Mutating a minibinder against a Methylobacterium acetyltransferase

The target is a GCN5-related N-acetyltransferase from Methylobacterium.

Target sequence: MASPAGSLRLFGGLALCPIRPSDQGFLLQLFIESRPWLSLVDLDRDALQALYEQQYRVLRAGLESVYPEHLDFIVERTGQAVGRLVVDLGYADWRITELAIVQAARGKGIGTDLVRSLQAAAESVRLPITLSTPMAGATDGRSLYERLGFQVTAVRPPLYEMAWVPACLRAPQPAGLAAG

Starting binder sequence: DDKEKKIIKEFFKEFLKVDDEIPDDLSKEDYLVIVIYIDTYFTKAMLGSEAEYKKKDEDDDFDDDFEKFKKKKK

Structure prediction before any mutation:
């Protein structure tokens, strides 16, 4: 049923659905939640909304410029939109350029299941996954990605750069490393 | 208002690691311009275009435009 829309089923009852024009309000709300500093500006409601929309357009333009062939998905759980995933499937690596979960759905393993699904696919094509995550904030992205086997590859304030390497490309583990 | 300015400055310092050179006596319009530029910088950094993809150490539009806004062209 979802194949005509291009939906992909993932672990944990999740699905990736290509974005549609009707999703823009949801995507704007996710953007707003990801940029809490914008809401601290002392503006009336209409001006604040205009600021959000302007900065969202900056994100969209940047995404098109840097990753013109990116894939952009609504993350659904049991038919409900719960997030956004944007990936660039490059020749040398796959990059998660955006992974956002609505605040009400956080803490339920959705991010874990998303990333594990991507890792399984990247393993089959033997490519690493890269991303940037904020060094501070309400979400603890670094801890999530470290639990999933990502490592910090650079500290570039306000961001950590992180990468995960599929098992077939990893260096042998050091002697004495305990399992688990 | 003064509480909001302090909260925003602490947030930028701790979260974005931006230097806290932002003056306390800016008008609302100047403050808005600064927030727009910092958010735009954050967007570009999250996409990775300045640090990793292009390996450029030359300034982006962002730093030059930020200095122009500090000179208060409203």
């Amino acid at each position: 049923m979802a194949s005509p829309a291009g939906s992909l089923r993932l672990f944990g009852g999740l699905a990736l659905c290509p974005i549609r024009p009707s999703d823009q309000g949801f995507l704007l709300q996710l953007f707003i939640e990801s940029r809490p500093w914008l809401s601290l500006v002392d503006l009336d409601r209409d001006a604040l909304q205009a600021l959000y929309e302007q900065q969202y357009r900056v994100l969209r333009a940047g995404l098109e410029s840097v990753y013109p062939e990116h894939l952009d998905f609504i993350v659904e759980r049991t038919g409900q939109a719960v997030g956004r995933l944007v990936v660039d499937l490059g020749y040398a690596d796959w990059r998660i350029t955006e992974l956002a979960i609505v605040q009400a759905a956080r803490g339920k393993g959705i991010g874990t299941d998303l990333v594990r699904s991507l890792q399984a696919a990247a393993e089959s094509v033997r490519l690493p996954i890269t991303l940037s995550t904020p060094m501070a904030g309400a979400t603890d992205g670094r801890s999530l990605y470290e639990r999933l086997g990502f490592q910090v590859t650079a500290v570039r304030p306000p961001l950590y750069e992180m990468a995960w390497v599929p098992a077939c490309l990893r260096a042998p583990q050091p002697a004495g490393l305990a399992a688990g | 208002d003064d509480k909001e300015k302090k909260i925003i400055k602490e947030f930028f310092k701790e979260f974005l690691k931006v230097d806290d050179e932002i003056p306390d006596d800016l008008s609302k319009e100047d403050y808005l311009v600064i927030v727009i530029y910092i958010d735009t910088y954050f967007t570009k950094a999250m996409l990775g275009s300045e640090a990793e993809y292009k390996k450029k150490d030359e300034d982006d539009d962002f730093d030059d435009d930020f200095e122009k806004f500090k000179k208060k062209k409203k």

All structures and binding outcomes here come from computer modelling, and none is measured.

Problem 1. In the binder, F11 lies against target W37, while T43 hydrogen-bonds to target R35 and touches target V58 and L59. What do F11V and T43L do?

Solution. The result is a large predicted loss, with no reliable placement of the binder. Leucine cannot make threonine's hydrogen bond and valine offers less surface than phenylalanine, so either mutation could be responsible. The starting design remains the template.

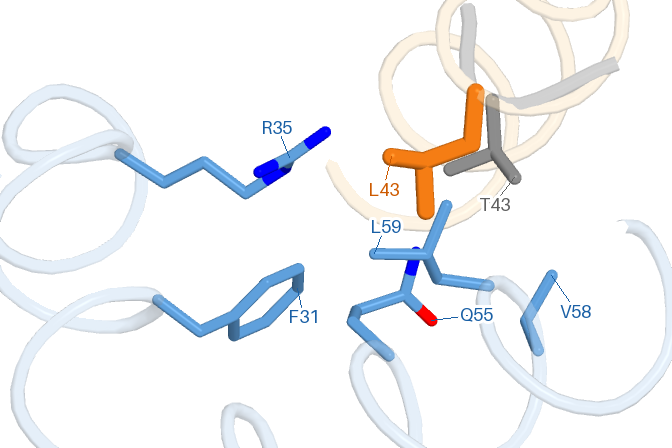
T43L near target R35, V58 and L59, with the old side chain in gray, the new one in orange and target residues in blue. In every panel, a dashed line is a polar contact in that particular model; the discussion ignores those that don't recur across predictions.

Problem 2. Binder A45 grazes target S132, L159 and E161. Binder L47 rests on target G62 and L63 and meets target Y67 through both packing and a backbone hydrogen bond. How do A45V and L47K fare?

Solution. By the model, this variant is far less likely to bind, and it is dropped. Its position on the target is uncertain. Lysine may bring charge into a nonpolar patch, though valine could also crowd its neighbors.

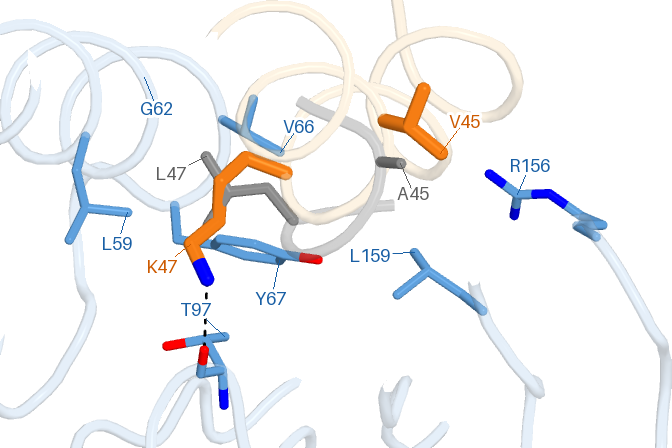
L47K and A45V with target L59, G62, V66, Y67 and L159.

Problem 3. Binder I7 brushes target L40, F11 contacts target W37, and I36 contacts target L51. What follows from I7L, F11Y and I36N?

Solution. A predicted loss leaves the template unchanged. The binder shifts, its L7 makes no lasting contact, and its Y11 moves to target P158. Binder N36 hydrogen-bonds to target Q55 while binder D39 loses its own bond there, so the new bond may merely displace an old one.

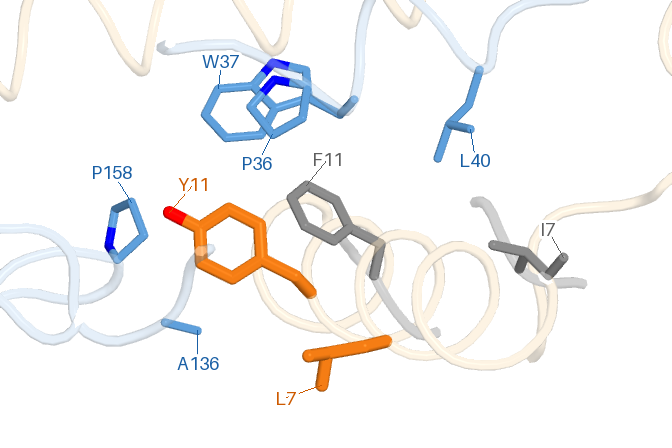
F11Y and I7L with target P36, W37, L40, A136 and P158.

Problem 4. Binder E14 just reaches target A136, and F42 sits against target R35, W37 and P158. Do E14N and F42W change anything?

Solution. Predicted binding is about the same, and neither is kept. In a shifted pose, binder N14 skims target P157 and W42 adds target P134 and L159 to its neighbors. The site seems to have room for a larger ring without clearly rewarding it.

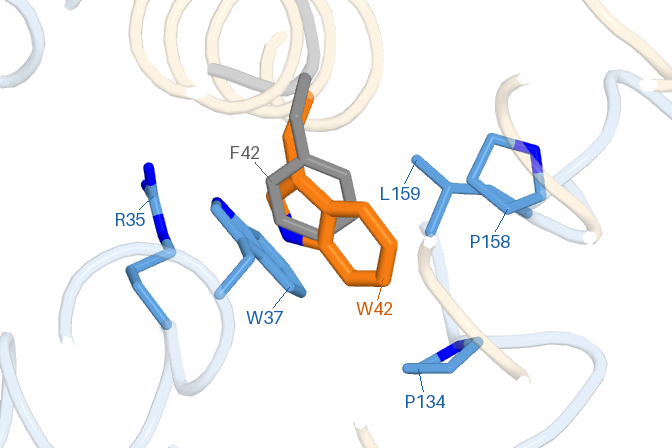
F42W with target R35, W37, P134, P158 and L159.

Problem 5. Binder T43 bonds to target R35, L47 lies on target G62, L63 and Y67, and E52 is at the edge of target R156. What about T43W, L47I and E52K?

Solution. This step brings a large predicted loss and is discarded. No dependable pose emerges. Tryptophan may be too bulky for threonine's place, although the reshaped residue 47 and reversed charge at 52 could contribute.

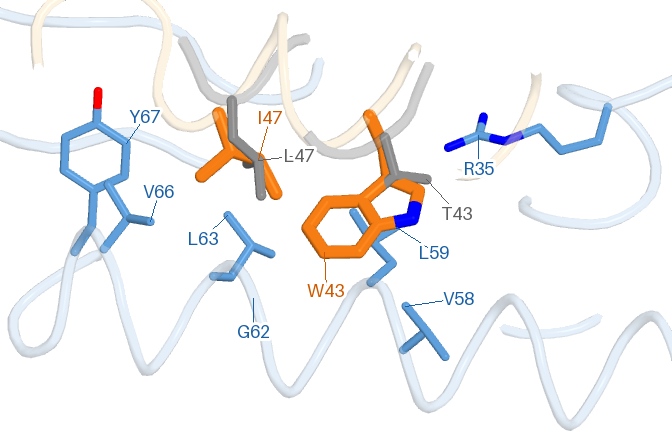
L47I and T43W with target R35, V58, L59, G62, L63 and Y67.

Problem 6. Binder F12 has no regular target partner, and E52 only grazes target R156. How does the pair F12L and E52N compare?

Solution. The model finds it about as likely to bind, so the template stands. Neither new residue holds a contact, though the binder shifts and its Y41 settles on target P158. The old side chains probably contribute little here.

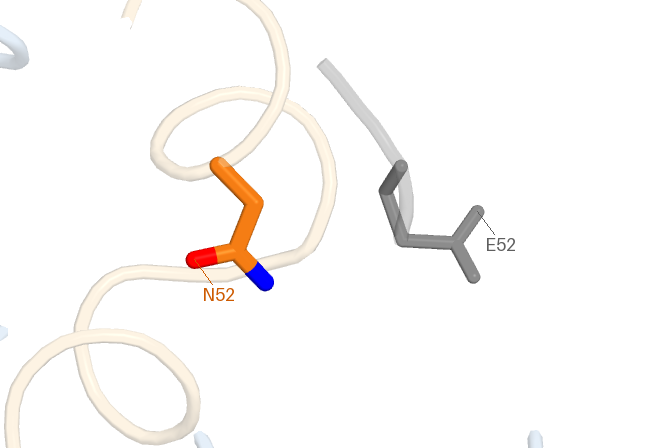
E52N, with the old binder overlaid on the new pose and no target residue near enough to draw.

Problem 7. Binder I8 lightly touches target L40, as A51 does target R156. What comes of I8V and A51G?

Solution. There is no real predicted change, and both are left behind. The pose moves, with binder V8 meeting target W37 and L40 and G51 making no lasting contact. The added packing brings no evident benefit.

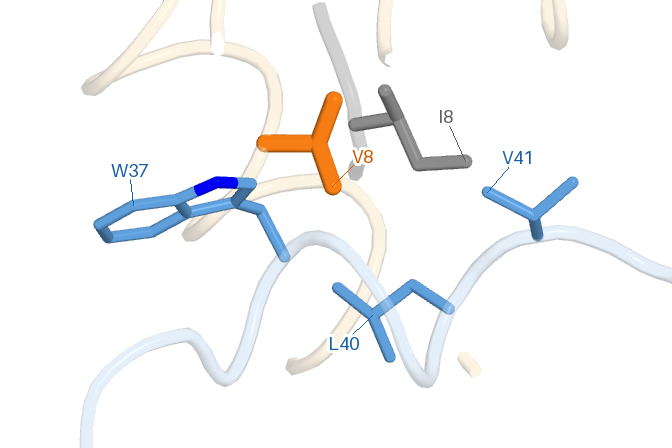
I8V with target W37, L40 and V41.

Problem 8. Binder D39 forms a salt bridge with target R35, hydrogen-bonds to target W37 and Q55, and touches target L38. Binder F15 leans on target W37, and A51 brushes target R156. What is the effect of F15M, D39Y and A51L?

Solution. The variant is much less likely to bind, by the model, which cannot place it with confidence. The template stays. D39Y is the main suspect, since it swaps a compact, charged group with several partners for a large neutral ring.

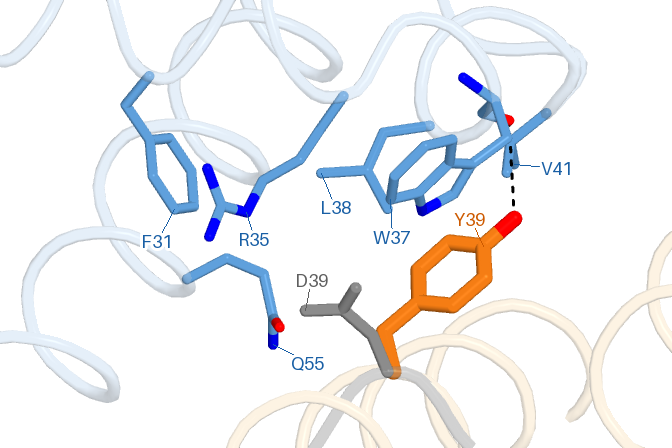
D39Y with target R35, W37, L38 and Q55.

Problem 9. Binder I7 has only a glancing contact with target L40, and Y41 with target P157 and P158. Do I7V and Y41H matter?

Solution. Predicted binding holds roughly level, and neither is adopted. The binder shifts and neither new residue keeps a contact, suggesting that these marginal positions carry little in this template.

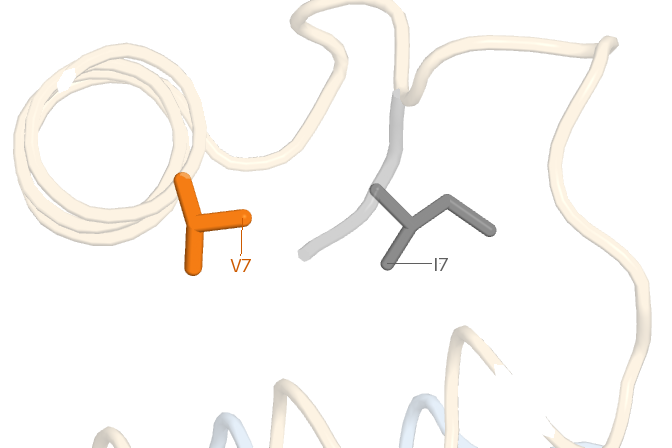
I7V, with the old binder overlaid on the new pose and no target residue within drawing range.

Problem 10. Binder I8 skims target L40, F11 rests on target W37, and I36 on target L51. Where do I8M, F11H and I36Y lead?

Solution. They give a predicted loss and are set aside. Binder M8 reaches target W37 and L40, but H11 has no lasting partner and Y36 turns to target Q54 and Q55. Giving up two established nonpolar contacts may outweigh the new ones.

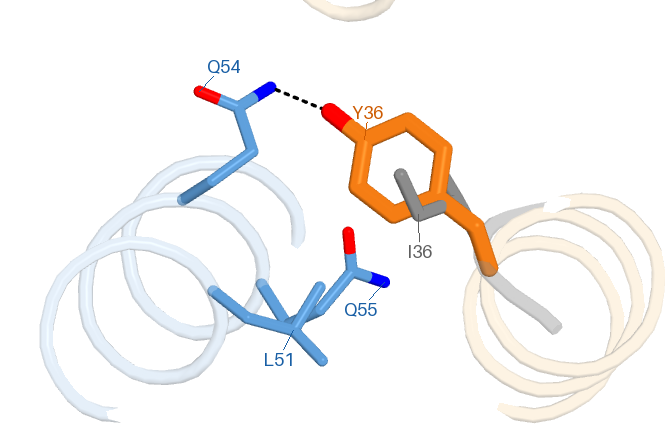
I36Y with target L51, Q54 and Q55.

Problem 11. Binder T43 sits between target R35, V58 and L59, and G48 just touches target R95. What happens with T43Y and G48W?

Solution. The predicted loss is large, no trustworthy pose is found, and the template is retained. Both mutations put big rings where small residues face the target, so crowding is a plausible cause.

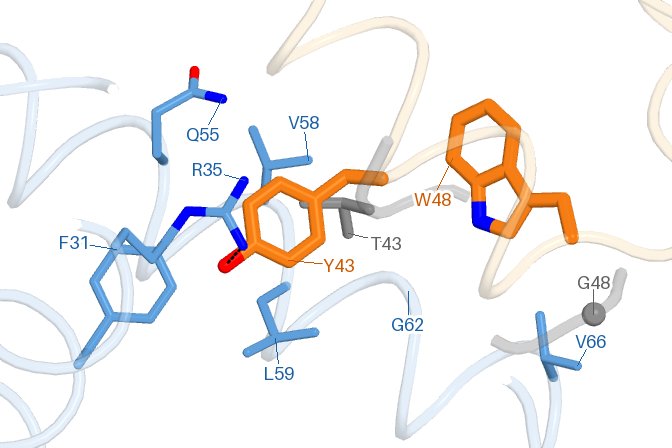
T43Y and G48W with target R35, Q55, V58, L59, G62 and V66.

Problem 12. Binder L32 contacts target L43 and L51, D39 bonds to target R35, W37 and Q55, and S49 brushes target V66. How do L32A, D39N and S49D fare?

Solution. By the model, the binder becomes far less likely to bind and has no convincing placement, so all three are dropped. Asparagine keeps aspartate's size but cannot form its salt bridge. That charge may be crucial, though this step also trims a leucine and adds an acid.

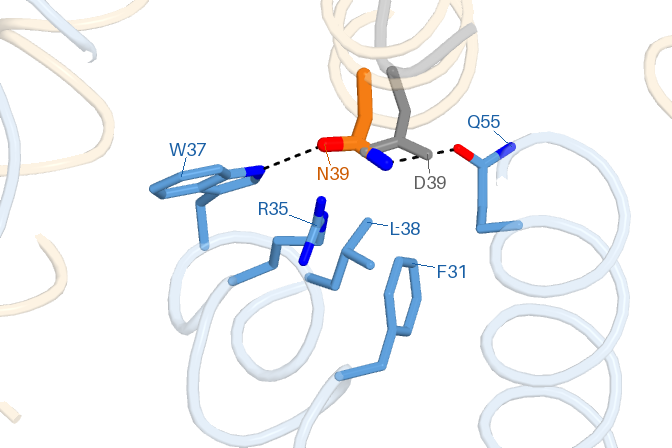
D39N with target R35, W37, L38 and Q55.

Problem 13. Binder F11 and F15 both lie on target W37, while I38 has no regular target contact. What do F11M, F15V and I38Y do?

Solution. This is a predicted gain, and the variant becomes the template. Binder Y38 lies against target W37 and P158, and M11 and V15 both meet target P158. Binder K5, I7 and I8 pick up target L40, A136 and W37 respectively, while K28 loses its salt bridge to target D42. Tyrosine may take over the covering of target W37, but no mutation is tested alone.

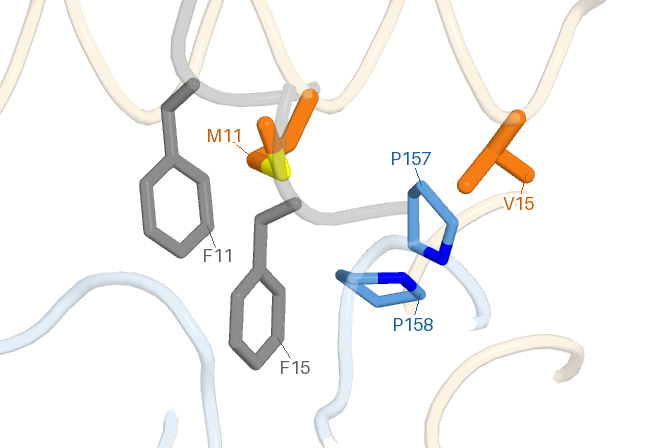
F15V and F11M with target P157 and P158, the old binder overlaid on the new pose.

Problem 14. Binder G48 grazes target Y67 and R95, and Y53 makes no lasting contact. What follows from G48K and Y53H?

Solution. The design is more likely to bind, by the model, and both mutations join the template. Binder K48 has no steady partner, but H53 hydrogen-bonds to target D93, R95 and T130. As the pose shifts, binder K28 regains its salt bridge, I7 meets target P36 and L32 meets target L43, while K5, I8 and M11 lose contacts. Histidine can both donate and accept hydrogen bonds, which may suit this polar strand surface.

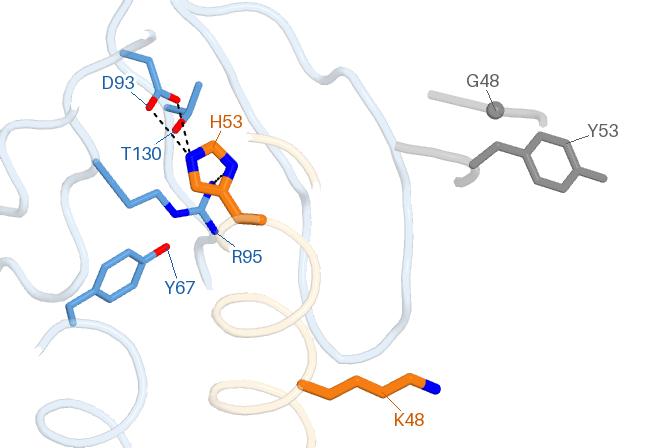
Y53H and G48K with target Y67, D93, R95 and T130, the old binder overlaid on the new pose.

Problem 15. Binder T43 bonds to target R35 and touches target L59, while F69 has no regular partner. How do T43N and F69I compare?

Solution. They bring a predicted loss and are not kept. Binder N43 preserves both contacts and I69 reaches target T153, A163 and V165. Other contacts appear too, though binder D39 loses its packing against target R35. The contacts do not readily explain the outcome.

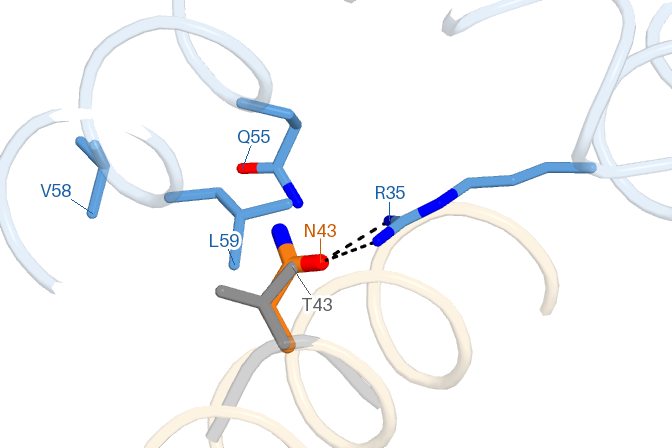
T43N with target R35, Q55, V58 and L59.

Problem 16. Binder L47 rests on target G62 and L63, and K70 has no lasting contact. What comes of L47E and K70L?

Solution. A large predicted loss keeps the template as it is. Binder E47 retains only target G62, L70 finds no partner, and K54 loses its packing on target V66. Charge probably suits this patch poorly. Since the isoleucine variant also fares badly, leucine's shape may matter too.

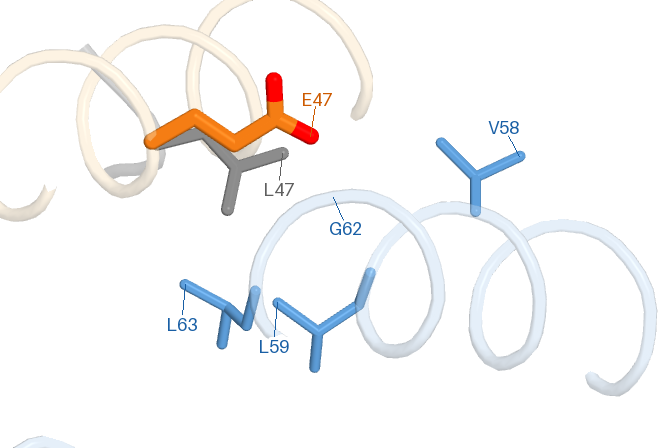
L47E with target V58, L59, G62 and L63.

Problem 17. Binder F42 now contacts target R35, W37, P134, P158 and L159, while K70 remains unpaired. What about F42M and K70P?

Solution. Predicted binding is essentially unchanged, and neither is carried forward. Binder M42 keeps target W37, P134 and P158, P70 makes no steady contact, and M46 loses target L59. Position 42 appears to accept several sizable nonpolar side chains.

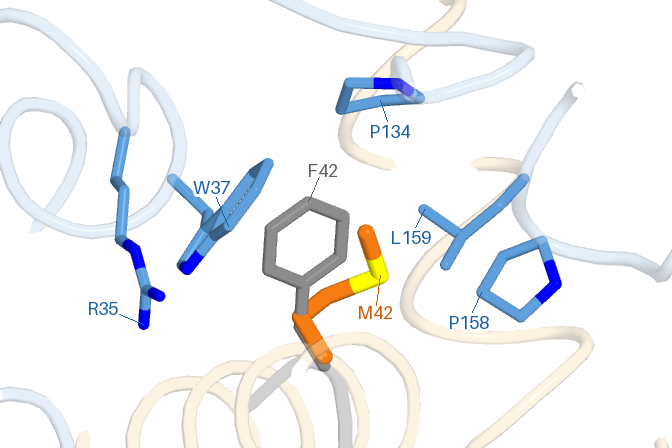
F42M with target R35, W37, P134, P158 and L159.

Problem 18. Binder K5 has no regular contact, A51 brushes target V66, and E52 brushes target R156. What is the effect of K5E, A51L and E52L?

Solution. A predicted gain makes this the new template. Binder L51 packs against target V66 and L52 against target R156, while E5 stays unpaired. Binder F42 loses target R35, and M46 loses target L159. The leucines may turn glancing contacts into useful packing. A51L also appears in step 8, which suggests that its companions or the older template account for that result.

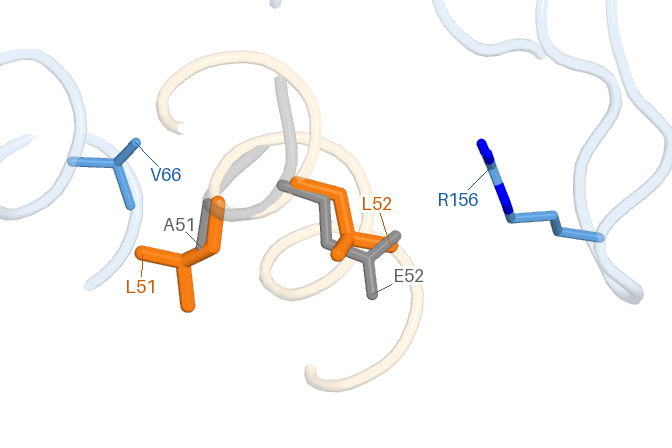
A51L and E52L with target V66 and R156.

This design is the best overall, a large predicted gain over the start, with a confidently modelled interface. It carries K5E, F11M, F15V, I38Y, G48K, A51L, E52L and Y53H.

Final binder sequence: DDKEEKIIKEMFKEVLKVDDEIPDDLSKEDYLVIVIYYDTYFTKAMLKSELLHKKKDEDDDFDDDFEKFKKKKK

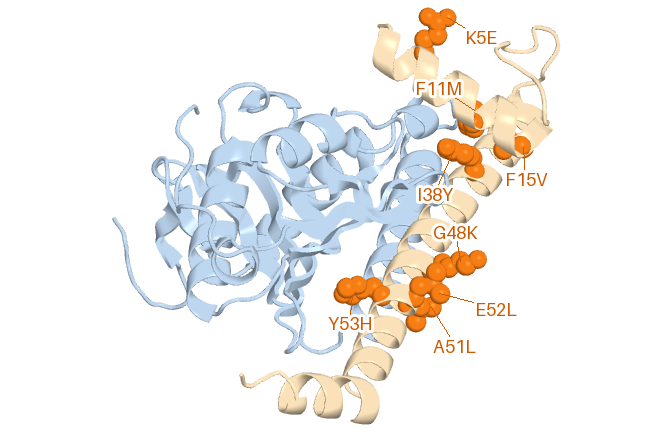
The final complex, with the target in pale blue, the binder in pale orange and the mutated side chains as orange spheres.

The predictions favor a compact polar core on the binder's second helix: aspartate at 39 for target R35, W37 and Q55, and threonine at 43 for target R35. Around it they favor nonpolar contacts, with binder L32, V35 and I36 along target L38 to L51, L47 on target G62 and L63, and binder I7, I8, M11, Y38 and F42 around target W37.

Farther along that helix, the favored design uses binder S49, E50 and H53 as polar partners for target R95 and its neighbors, and leucines at 51 and 52 for target V66 and R156. Binder positions 7, 8, 41 and 42 seem tolerant. The predictions argue against removing the charge at binder position 39, replacing its T43, especially with something bulky, or making position 47 charged. Because every step combines mutations, these preferences for individual positions remain inferences.